# A minibinder against a methylated-DNA methyltransferase

The target was methylated-DNA--[protein]-cysteine S-methyltransferase from an Acidimicrobiaceae bacterium, possibly a single domain of it.

Target sequence: MLSRKVVEMAAVSEKISVDLASFQSPFGKVLYAYSKVGLSALGFGEEFEELSIPSRFEPSGKVTISEPIDTALTEYFDGSPNSLDRVDLDLAESGFYSKCRVELRRIPFGRTVTYGGLAALAGNPRAYRAAASACSSNPVPLFIPCHRVISSDGSMGGYAFGTALKASLLAFEAKSSGN

Starting minibinder: SIYPEFAEEFQKLDPEEREELFKINQEVFKDNEEIQGNVAEFLDIATHNDPEAIREFQQQIEQDPELSKKMIVVLEYLKEVIKELRAERARRQQ

The two are predicted to dock like this:
């Protein structure tokens, strides 16, 4: 099925080391991974095996808190609207997904856009499914706020950690922003 | 050119098969977001079957010769996946 050339393009040859940490949030335990560059993966879950880490990274074996990330999460869950914006992210930087994620990060705390709106902001208003894929493959939820993207009919759409959590995060942000 | 040929084959898929192709792209290229994202964008363009939009996308990709080489290989592979999806549907309907 897959040609040798396709297999080679899918492969990752050298991996960047990441440390792991956890954070207790009002909405459940948060797991994260970070490199010397910045935050590399984040997810809600109980065990580090549940954290989806992009293949270009590998765990160092260390479990240690990142002070900047921990502080940003503390402030965010205390209702501070801009705390997550200050944290450096270690993300792949090319292609349509990168354009989507730049625009995702600009969606204000307490606000939403549609998948079609995100696609338009990213430069291709027809590419709403590709924008949805950028959301579903987001390695660093919260910091790249894919929970702020909803369907054009106002329904939640999907969320990697369940639509109930997405709704809770949106309600939290609305209350904290005075909406 | 592979771009209009791909779009023609893609148009033959029903909505479930198109969704399956989006998922295959995500799975196969989960570690190469440049490829995954460009393919996903092109699948959305192909959905509208607009020859001018297809040509414009091709021209954009061709500005980067290394990416262009990769996209040709990937789109040839996915075109064969489309044919397999259609063949499976035909067998189920017998």

All structures and binding outcomes described here were computed, not measured.

## Around the target's R129, M9 and S55

Round 1 tried D44N in binder helix 3. D44 lay against the target's A127 and R129 and hydrogen-bonded to the backbone of R129 and A130. The predicted effect was negative. Asparagine kept those contacts and also touched target R126, so the likely cost was the loss of a negative charge between two arginines.

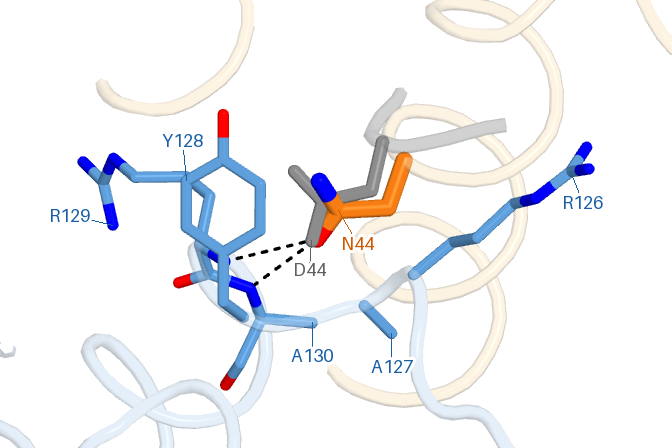
D44N beside target R126, A127, R129 and A130, with the old side chain in gray, the new one in orange and target residues in blue. In every panel, a dashed line is a polar contact in that particular model; a bond that most other predictions lack is treated as absent in the text.

In round 2, V73F replaced a helix 5 valine that rested on the target's K5 and M9. The predicted effect was neutral. The larger ring met the same residues, apparently adding nothing useful.

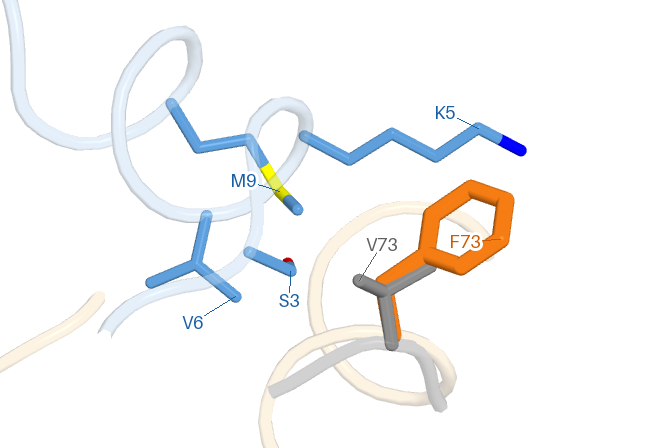
V73F with target K5, V6 and M9.

Round 3 combined D31M/I45L. The binder's loop residue D31 touched target V12 and S55, hydrogen-bonding to the serine, while I45 only grazed target N124. Together they had a negative predicted effect. M31 bonded to S55 through its backbone but left V12, L45 remained marginal, and binder E33 slipped off target Y97. Losing the aspartate may have mattered, but neither substitution was tested alone.

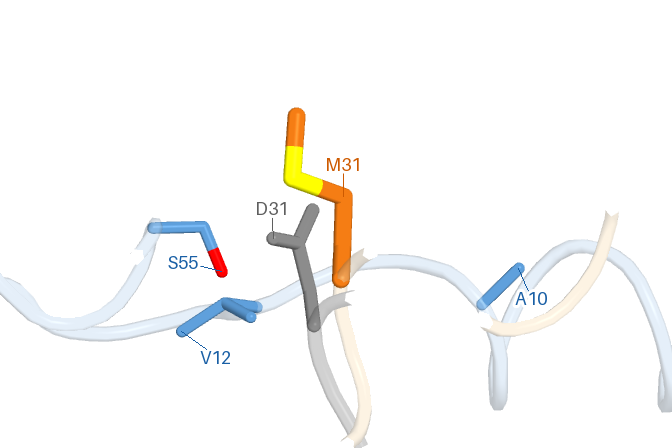
D31M with target A10, V12 and S55.

F22L, in round 4, shrank a helix 2 side chain that leaned on the target's R129. The prediction hardly moved. Leucine made no lasting contact with the target, suggesting that the ring had contributed little.

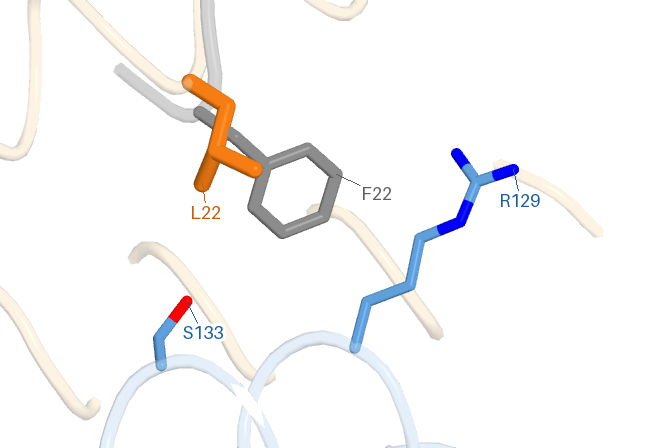
F22L with target R129 and S133.

## The target's K99 and R101

Round 5 paired E33D/Q60E. Binder E33, in helix 3, touched target Y97 and formed a salt bridge with R101, while Q60, in helix 4, just brushed target K99. The predicted effect was positive, and this design became the baseline. The shorter D33 kept both partners and added target A92, while E60 formed a salt bridge with K99. Matching each basic residue with an acid plausibly helped, though the credit could not be divided between the substitutions.

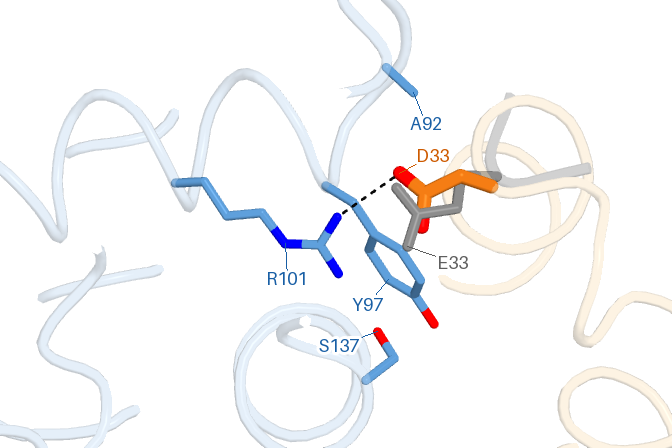
E33D with target A92, Y97 and R101.

## Binder helices 2 and 5 and the loop at D31

Round 6 made Y77L, removing a helix 5 ring that sat against the target's L2 and V6. Here the predicted effect was negative. Leucine touched target S3, K5 and V6 but not L2. Elsewhere, binder D31 lost its hydrogen bond to target S55, and binder E34 its contact with target S94. A broad aromatic side chain probably covered this hydrophobic patch better.

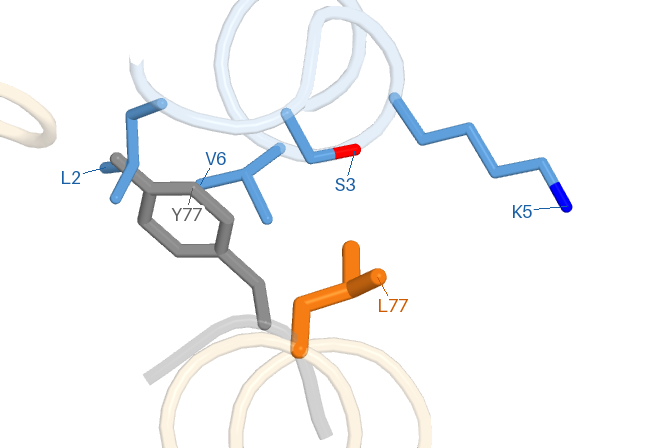
Y77L with target L2, S3, K5 and V6.

D31N/Y77V followed in round 7, changing the aspartate bonded to target S55 and the tyrosine on target L2 and V6. The pair had a strongly negative predicted effect. N31 bonded to S55 through its backbone, and V77 still reached L2 and V6, but binder D33 and E34 came away from target A92 and S94, respectively. Either substitution could have been responsible, although the result fitted a preference for a large ring at 77.

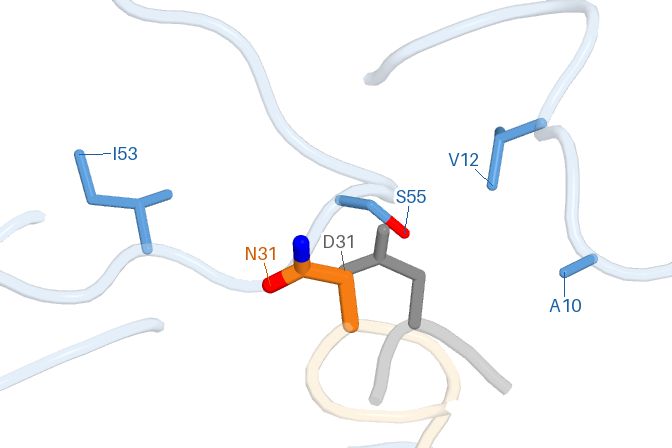
D31N with target A10, V12, I53 and S55.

Round 8 introduced Q26N/V74I. In binder helix 2, Q26 hydrogen-bonded to target S133; in helix 5, V74 rested on target M9. The predicted effect came out negative. I74 stayed on M9, whereas N26 only skimmed target Y97 and S133. Asparagine may have been too short to make the bond, though a cost from isoleucine could not be excluded.

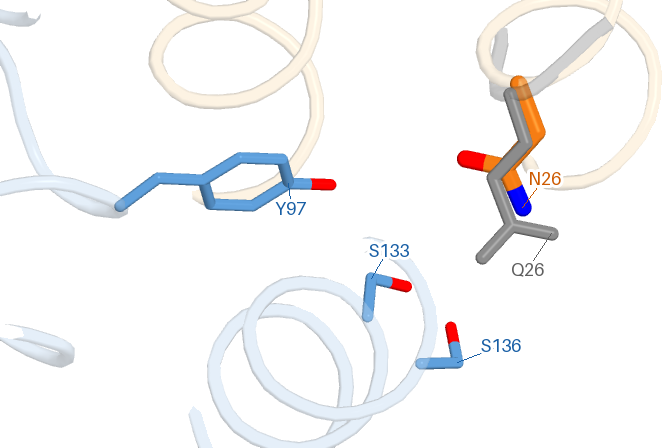
Q26N with target Y97, S133 and S136.

## Along binder helix 3

In round 9, D33W replaced the aspartate that touched target A92 and Y97 and paired with R101. The predicted effect was large and negative. Tryptophan lay against target A92, R101 and P139, but the salt bridge and Y97 contact were gone, as was binder E34's hydrogen bond to target S94. Extra nonpolar surface seemed a poor trade for charge pairing.

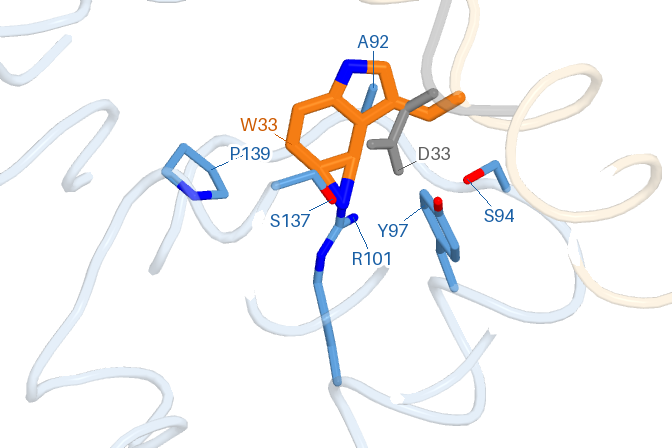
D33W with target A92, Y97, R101 and P139.

Round 10 tested Q36R, at a glutamine that both touched and hydrogen-bonded to the target's Y97. The predicted effect was essentially nil. Arginine stayed on Y97 without the bond and brought a positive charge near target R101. Binder Q26 switched its hydrogen bond from target S133 to Y97, and binder F22 gained contact with S133, while the contacts with target A92 and S94 lapsed. Gains and losses may have cancelled.

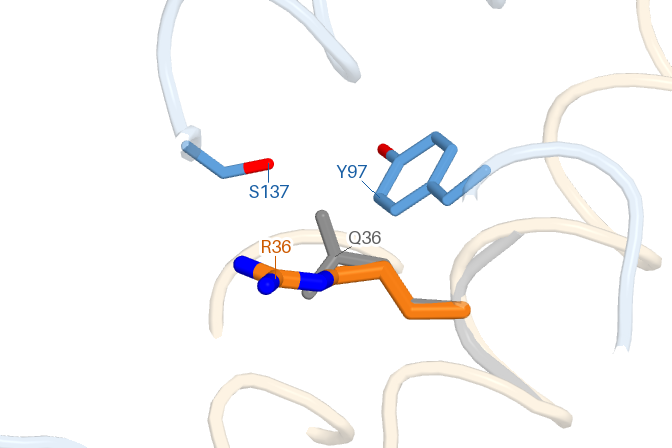
Q36R with target Y97 and S137.

Round 11 brought N32R/E41W. Binder N32, in the loop before helix 3, hydrogen-bonded to the backbone of target M9, and E41 touched target F96 and N124, bonding to the latter. Their joint predicted effect was sharply negative. R32 kept its bond and added target A10, while W41 kept its neighbors but lost the N124 bond. Among other shifts, binder Q26 moved from target S133 to S136, and binder E34 lost its bond to target S94. Removing an acid and adding a base may have suited this basic surface poorly, but the two were not separated.

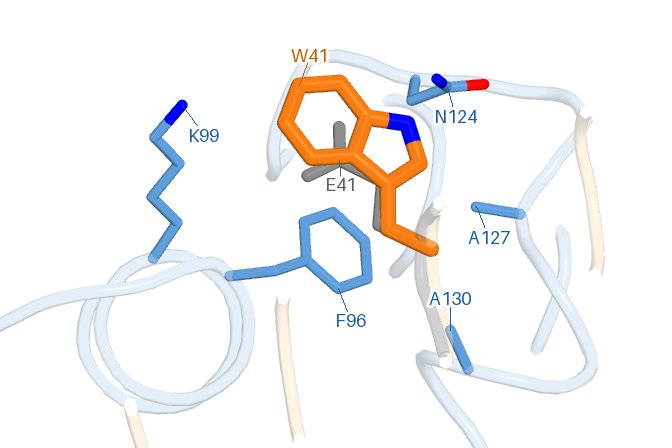
E41W with target F96, K99, N124 and A130.

Q36A, in round 12, cut the glutamine bonded to target Y97 down to a methyl group. This had a positive predicted effect and was carried into the baseline. Alanine still touched Y97, binder Q26 gained a hydrogen bond to target S136, and binder D31 lost its close packing with target S55. As with arginine, the bond from position 36 seemed dispensable. A small, helix-favoring residue may have let the surfaces settle together better.

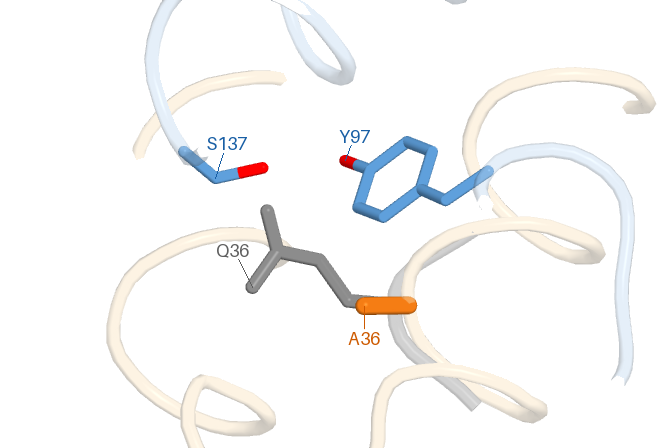
Q36A with target Y97 and S137.

Round 13 made H48G at the end of helix 3, where histidine lay against the target's R126. The predicted effect was positive, so G48 joined the baseline. Glycine had no persistent target contact, and the contacts did not explain the gain. It may have eased the turn into the next loop.

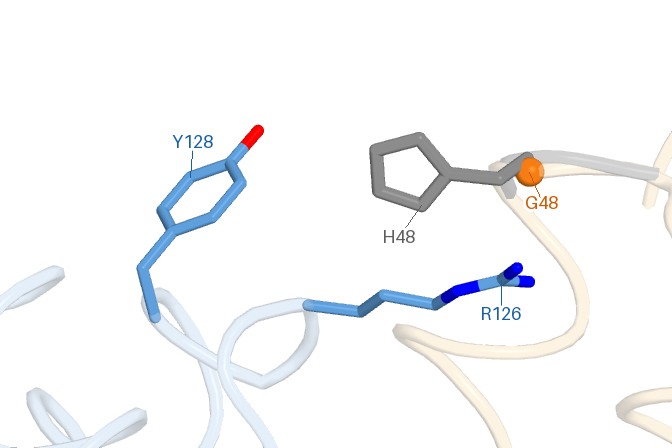
H48G with target R126 and Y128.

With D33H, round 14 returned to the aspartate beside target A92, Y97 and R101. A strongly negative predicted effect followed. Histidine touched Y97 and hydrogen-bonded to R101, but lost A92 and the salt bridge. Binder A40 and D44 also came off target Y97 and R126, respectively. Together with the tryptophan result, this suggested that R101 needed a charged partner, and that a hydrogen bond was not enough.

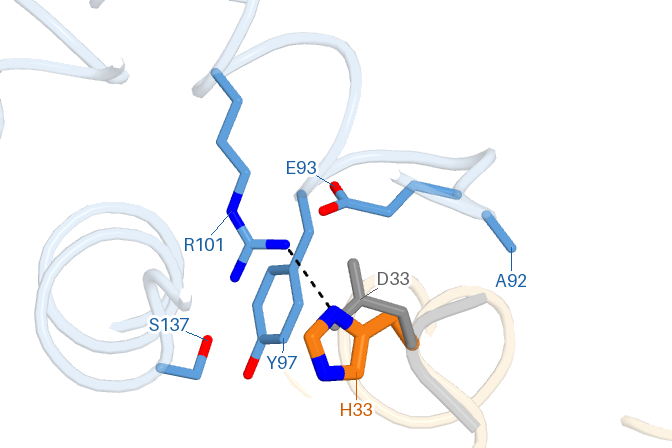
D33H with target A92, Y97 and R101.

Round 15 tried G37W, at a binder glycine in only faint contact with target F96 and Y97. The predicted effect was heavily negative. The complex could not be modelled with confidence, so no new contacts could be assigned. Most likely the helix passed too close to the target to leave room for tryptophan.

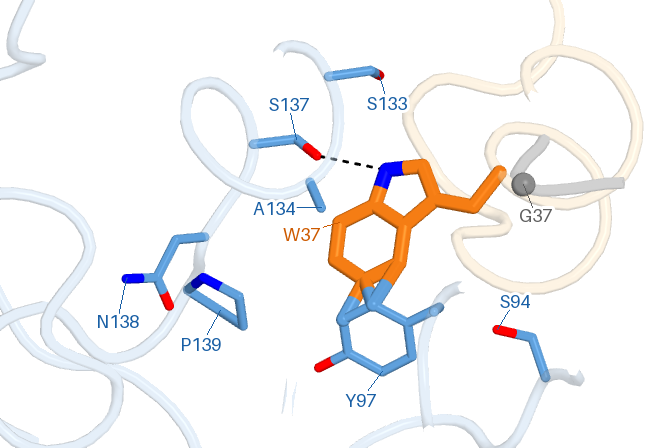
G37W with target S94, Y97, S133 and S137.

## What this target wants from a binder

The best design carried E33D/Q36A/H48G/Q60E. It was predicted to be far better than the starting design, with a confidently modelled interface.

Final minibinder: SIYPEFAEEFQKLDPEEREELFKINQEVFKDNDEIAGNVAEFLDIATGNDPEAIREFQQEIEQDPELSKKMIVVLEYLKEVIKELRAERARRQQ

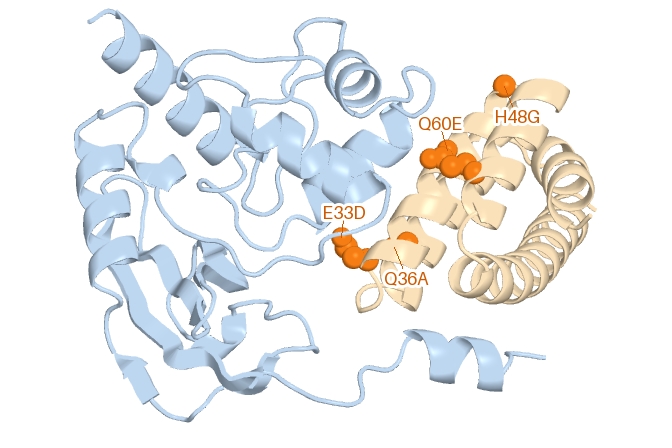
The final complex, with the target in pale blue, the binder in pale orange and side chains changed from the start as orange spheres.

Above all, the predictions favored acids facing the target's basic residues. Binder D33 paired with R101, and D44 sat by R126 and R129 while bonding to the target backbone. Binder E60 met K99, though it was never tested alone, and the untested E19 and D50 paired with R129 and R126.

Near target Y97, the predictions favored small residues: alanine at binder position 36 and glycine over tryptophan at 37. Glycine was also preferred to histidine at 48. On the target's N-terminal segment, they favored the large ring of binder Y77 against L2 and V6, with V73 and V74 on M9. Designs that kept the polar binder residues Q26, D31, N32 and E41 also fared better, although that evidence came only from paired substitutions.

The changes to avoid, by these predictions, were removing the charge at 33 or 44, adding bulk at 37 and shrinking 77. More contact was no guarantee of a better design, and size mattered little in the substitutions tried at 22 and 73.